User: A phenylalanine on a loop of my target, a DUF5640 domain-containing protein from unclassified Oribacterium, meets both the strands and a helix of a 91-residue minibinder. How do the two proteins fit together?

Target: MEDLEGLWSIDEITSYRFKKNGTGALVLPEHSYSFTYTLEEDILEMDFEKEKLRDSTFKVSVVDGVMNLQCLDEFFENEFVLEKSED

Starting binder: SNKVLIIKVKRDEEAEKPYSLEIFVGDEKLENPELIKEDEFDSVEEVKEEVIDFWAVNLNAKRGYEIADQIEKKLKEELEEITLIVPVNKQ

Predicted complex (target, then binder):
Amino acid sequence: MEDLEGLWSIDEITSYRFKKNGTGALVLPEHSYSFTYTLEEDILEMDFEKEKLRDSTFKVSVVDGVMNLQCLDEFFENEFVLEKSED
Amino acid sequence: SNKVLIIKVKRDEEAEKPYSLEIFVGDEKLENPELIKEDEFDSVEEVKEEVIDFWAVNLNAKRGYEIADQIEKKLKEELEEITLIVPVNKQ
Repeated sequence: MEDLEGLWSIDEITSYRFKKNGTGALVLPEHSYSFTYTLEEDILEMDFEKEKLRDSTFKVSVVDGVMNLQCLDEFFENEFVLEKSED
Repeated sequence: SNKVLIIKVKRDEEAEKPYSLEIFVGDEKLENPELIKEDEFDSVEEVKEEVIDFWAVNLNAKRGYEIADQIEKKLKEELEEITLIVPVNKQ
């Protein structure tokens, strides 16, 4: 079972925060987008609070402080690689 | 994947909301692109925010900022219609 809690950075301006209570945020320099999430095995579902943002489904893995999120959506075949931040 | 995103921004100062944004997904041949976002805005700043939001959630926030800056620059050059074609992230 993957432990997602913490702040995970994609790059110097983009991070994902996950909390143990099933909430989190996509964090940018001047704005963040709150979401709720569930994790069952390695499938991560995210529901953004902002209605016009679409919900996301990822296959997740965590190895040596690196999180990989493989987008499972039909339109976007993208992968996010995130490194855990000290916070 | 060989998919692309087609971003169209138009300015019509006579419209109730002067700036329109359309985003299509298509392949490199641009055959039958599918409209996946359409909205209208009062300002260039709102268009920029929407583009950044779209890229941050679905693709890459840094690319979103770059594209938003391109749109703003072209509108300041007095272009009334902008079309950008960008690859869905695999560069």

Advisor: Every structure and outcome here is a computational prediction, with no experimental measurement behind it. That phenylalanine, target F76, touches binder L5, F54, N58, L59 and V88. The binder's first helix also lies across a patch of target L28, Y33, F48 and L53, bordered by the target's positively charged K50, K52 and R54.

User: What does D to V at position 53 of the binder do?

Advisor: It comes out ahead in the prediction and becomes the working design. In the first helix, the aspartate made a hydrogen bond to target Y33 and a salt bridge to K50. Valine gives up both and rests against target L26, Y33 and L53, which suggests that this spot suits a nonpolar side chain better than a charge.

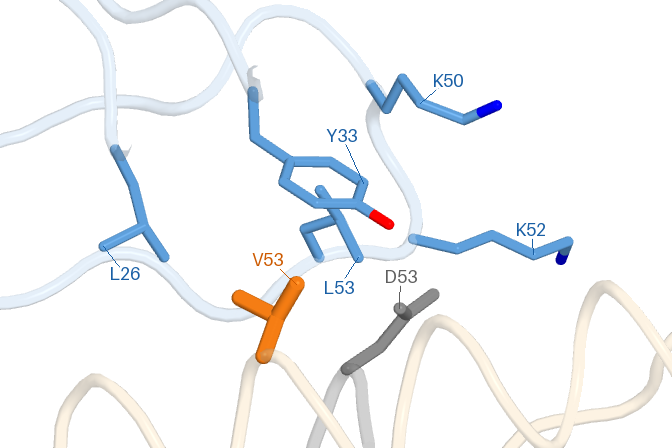
D to V at position 53, with the old side chain gray, the new one orange, and target L26, Y33, K50, K52 and L53 blue. The close-ups each come from a single predicted structure, whose polar contacts are dashed; the text counts only contacts that most of the models share.

User: And A to H at position 56 with Y to W at position 65?

Advisor: That variant is a far poorer predicted binder. Alanine only grazed the target, whereas histidine presses against its T14, Y16 and L26 and hydrogen-bonds to Y16. In the second helix, tryptophan trades target I13 and P29 for L28. Crowding is plausible, but either mutation could be responsible.

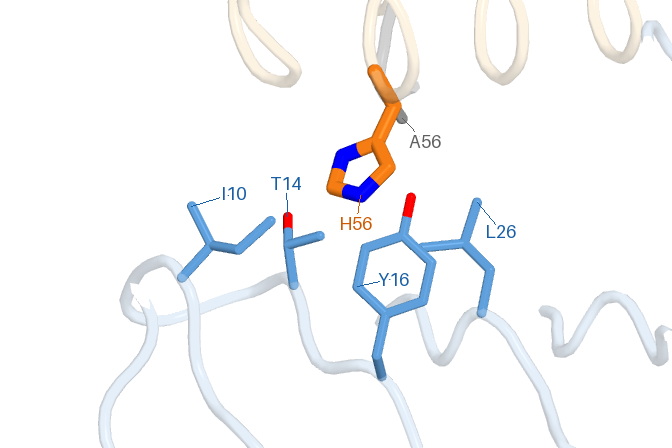
A to H at position 56, beside target T14, Y16 and L26.

User: What about D to E at position 39?

Advisor: It is predicted to be neutral, so aspartate stays. This third-strand residue still touches target K52 but loses its salt bridge, apparently at little cost.

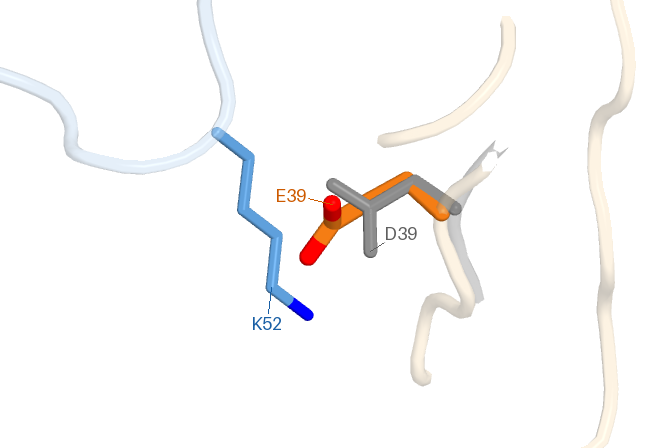
D to E at position 39, beside target K52.

User: How about K to H at position 37 with E to Q at position 49?

Advisor: The pair is predicted to be beneficial, and both carry forward. On the third strand, histidine leans on target K52, whose backbone the lysine had hydrogen-bonded. In the first helix, glutamine keeps the hydrogen bond to target Y33 and reaches H31, while the salt bridge to target K50 passes to binder E50. Neither mutation can be credited alone.

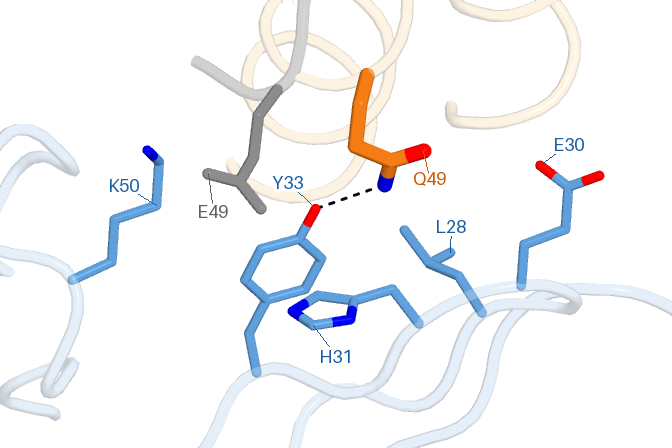
E to Q at position 49, near target H31, Y33 and K50.

User: V to T at position 57, together with N to L at position 58?

Advisor: This variant comes out behind in the prediction. Position 57 still meets target F48 and L53, and position 58 still meets F76, but binder F54 loses target F76 and binder I36 loses F75. Placing threonine's hydroxyl among nonpolar residues may contribute.

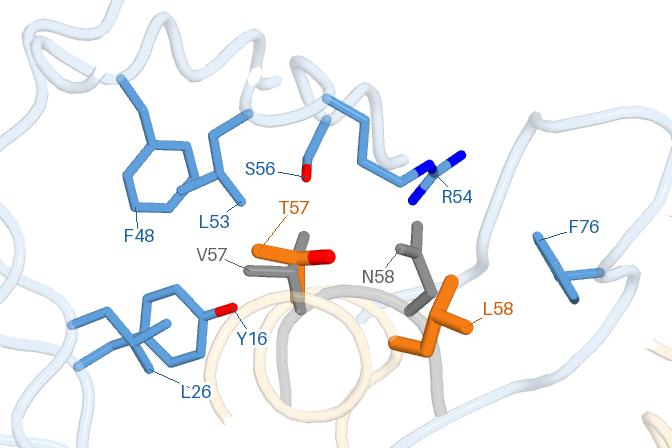
V to T at position 57 and N to L at position 58, with target F48, L53 and F76.

User: What happens with I to V at position 52 and V to L at position 53?

Advisor: They are predicted to be tolerated, without a gain, and are not kept. Position 52 only brushes target L28 either way. Leucine retains target Y33 and L53 and adds K50, consistent with room for a larger nonpolar group.

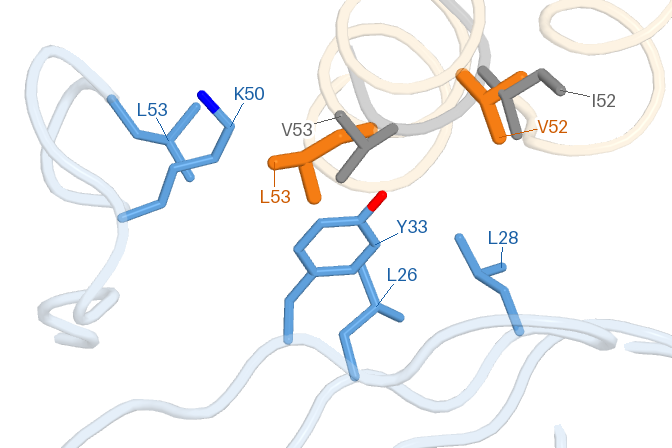
I to V at position 52 and V to L at position 53, with target L28, Y33 and L53.

User: Take L to F at position 5, V to T at position 53 and A to F at position 61.

Advisor: Together they are predicted to be severely damaging. The original residues touched target F76, the Y33 and L53 pair, and T14, respectively. The variant cannot be placed reliably on the target, so there are no new contacts to explain the loss.

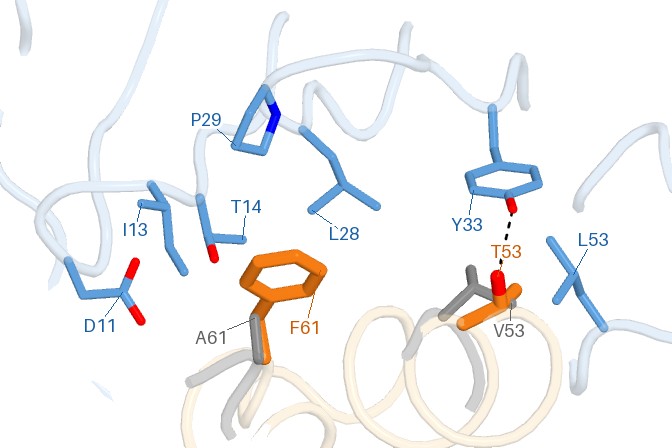
A to F at position 61 and V to T at position 53, with target T14, Y33 and L53.

User: And D to A at position 39, V to P at position 53 and V to T at position 57?

Advisor: The result is a poorer predicted binder. Alanine cannot form the salt bridge to target K52, and threonine keeps target F48 but loses L53. Proline preserves valine's contacts, though it may strain the helix. Their effects cannot be separated.

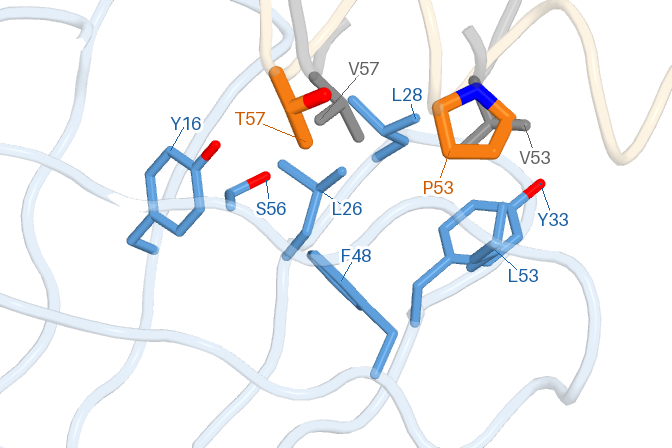
V to P at position 53 and V to T at position 57, with target Y33, F48 and L53.

User: What does V to W at position 53 do alone?

Advisor: It comes out about level in the prediction, so valine remains. Tryptophan keeps target Y33 and exchanges L53 for F48 and K52, while binder A56 and V57 lose some packing. The gains and losses may cancel.

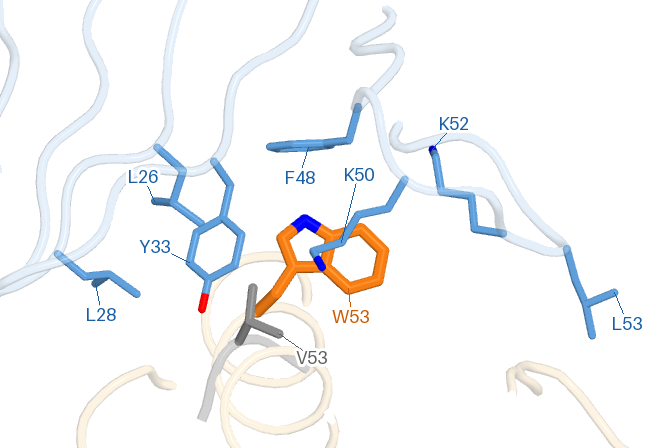
V to W at position 53, among target Y33, F48, K52 and L53.

User: How about Q to E at position 49, V to E at position 53 and K to P at position 62?

Advisor: That combination falls far behind in the prediction. Position 49 lets go of target H31 and Y33. Binder E53 pairs with target K50 but returns a charge to the nonpolar patch. Proline removes a salt bridge to target E12 and could distort the second helix. Any of these may contribute.

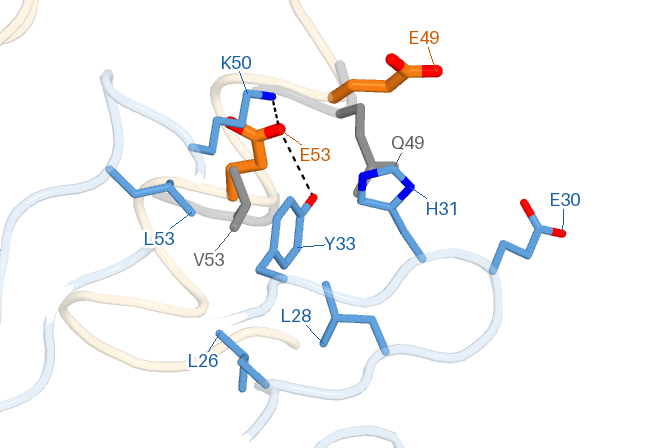
Q to E at position 49 and V to E at position 53, with target H31, Y33 and K50.

User: E to Q at position 38 with A to E at position 56?

Advisor: These are predicted to be strongly deleterious. Binder E38 made a backbone hydrogen bond with target K52, and binder A56 sat against target L28. No dependable arrangement emerges for the variant, so a poor fit of glutamate beside that leucine is only a guess.

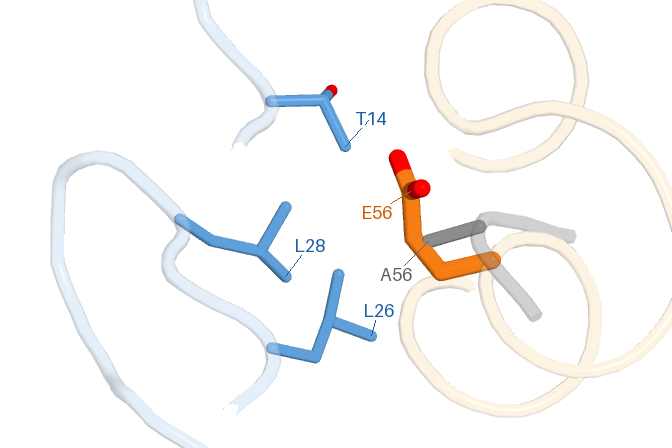
A to E at position 56, near target T14, L26 and L28.

User: What about H to D at position 37, E to D at position 40 and E to W at position 50?

Advisor: This is a better predicted binder, and all three enter the working design. Binder D37 leaves target K52 for a salt bridge with R54. Position 40, previously without a stable contact, gains a salt bridge and a backbone hydrogen bond to target K52. Tryptophan sacrifices the salt bridge to target K50 but lies against L53 and hydrogen-bonds to the K52 backbone. Together they seem to match this loop in charge and shape.

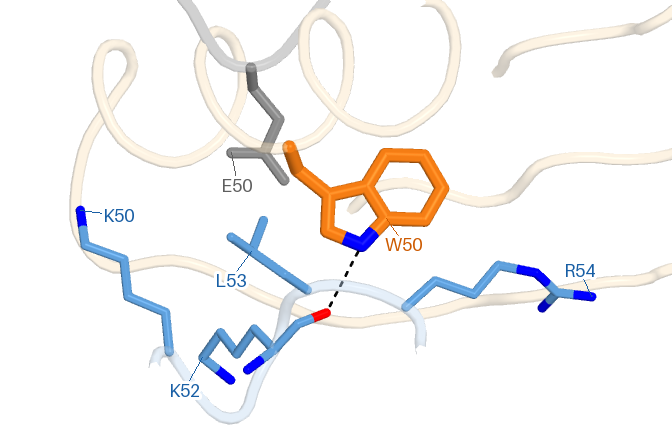
E to W at position 50, beside target K50, K52, L53 and R54.

User: And Q to L at position 49?

Advisor: It is predicted to be damaging. Glutamine now rests on target Y33 and hydrogen-bonds to K50, whereas leucine hardly reaches Y33. The position appears to need a polar tip.

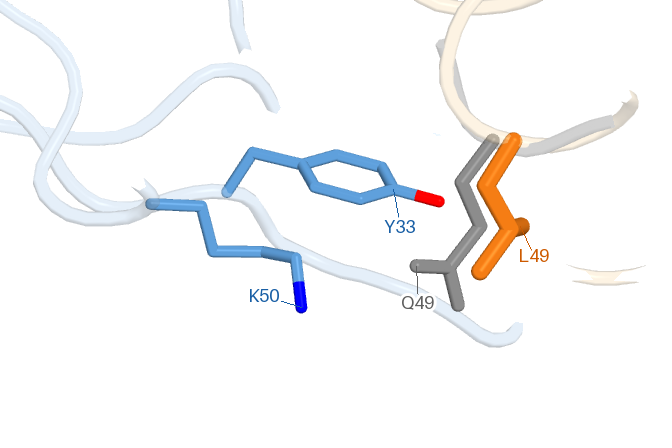
Q to L at position 49, beside target Y33 and K50.

User: How do D to R at position 37 and D to W at position 39 fare?

Advisor: They come out behind in the prediction. Arginine puts a positive charge beside target R54, and tryptophan touches target K52 without pairing with its charge. Both salt bridges vanish, as does binder I36's backbone hydrogen bond to target R54. Poorer charge matching is a likely cause.

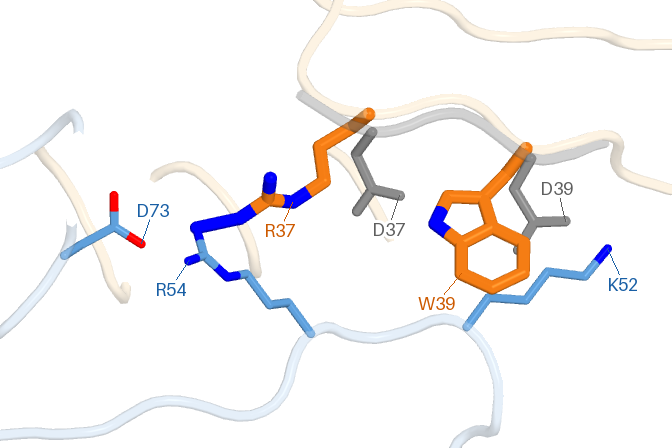
D to R at position 37 and D to W at position 39, with target K52 and R54.

User: What about Q to E at position 49 by itself?

Advisor: The mutation is predicted to be neutral, and glutamine stays. Glutamate keeps target Y33 and replaces the hydrogen bond to K50 with a salt bridge, so either polar partner seems to serve here.

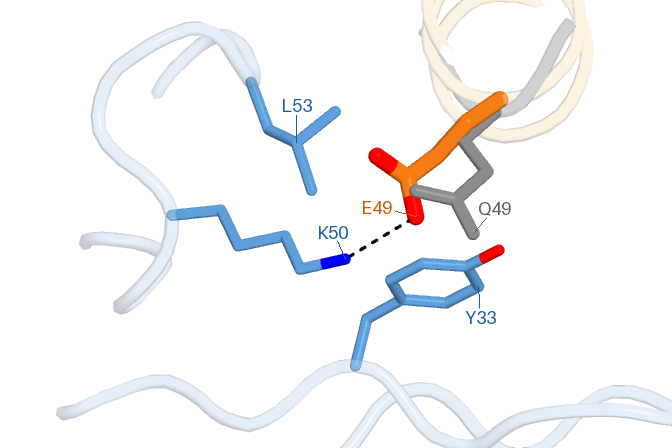
Q to E at position 49, near target Y33, K50 and L53.

User: And I to V at position 36 with F to V at position 41?

Advisor: Shrinking these third-strand residues is predicted to be deleterious. Binder V36 still touches target F75 and F76 but loses the backbone hydrogen bond to R54. Position 41 loses its hold on target K52, and binder D40 loses its backbone bond there. The strand may be less well seated.

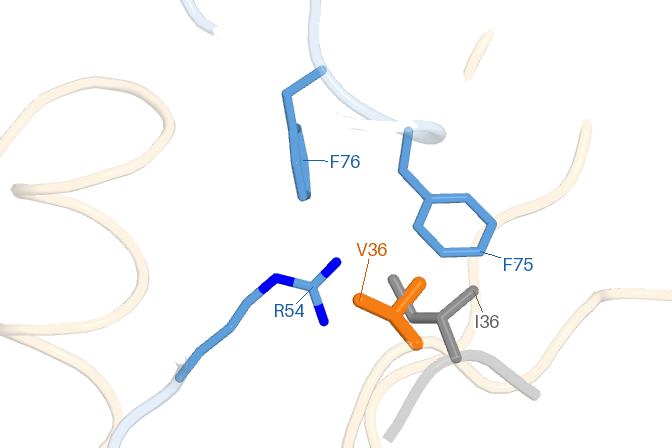
I to V at position 36, beside target R54, F75 and F76.

User: Which design is best overall, and what does this target want?

Advisor: The working design, carrying D37, D40, Q49, W50 and V53, is a far better predicted binder than the start, with a confidently modelled interface.

Its sequence: SNKVLIIKVKRDEEAEKPYSLEIFVGDEKLENPELIDEDDFDSVEEVKQWVIVFWAVNLNAKRGYEIADQIEKKLKEELEEITLIVPVNKQ

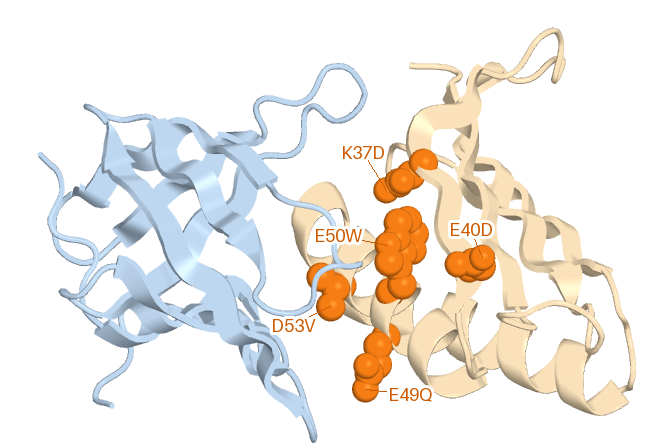
The whole final complex, with the target pale blue, the binder pale orange and side chains that differ from the start as orange spheres.

The predictions favor a nonpolar face on the binder's first helix, with W50, V53 and V57 covering target L26, Y33, F48, L53 and F58. Valine at position 53 outperforms aspartate, and larger nonpolar residues bring no further gain. Position 49 suits glutamine or glutamate, rather than leucine, beside target K50. Binder L5, V25, I36, F54 and L59 supply nonpolar cover for target F75 and F76.

Along the third strand, they favor acidic residues at positions 37, 39 and 40 facing target K52 and R54, with binder I36, F41 and the backbone hydrogen bonds preserved.

They argue against arginine at position 37, bulk or charge at 56, threonine at 57 and proline in the helices. Those warnings are less certain, since each comes from variants with several mutations.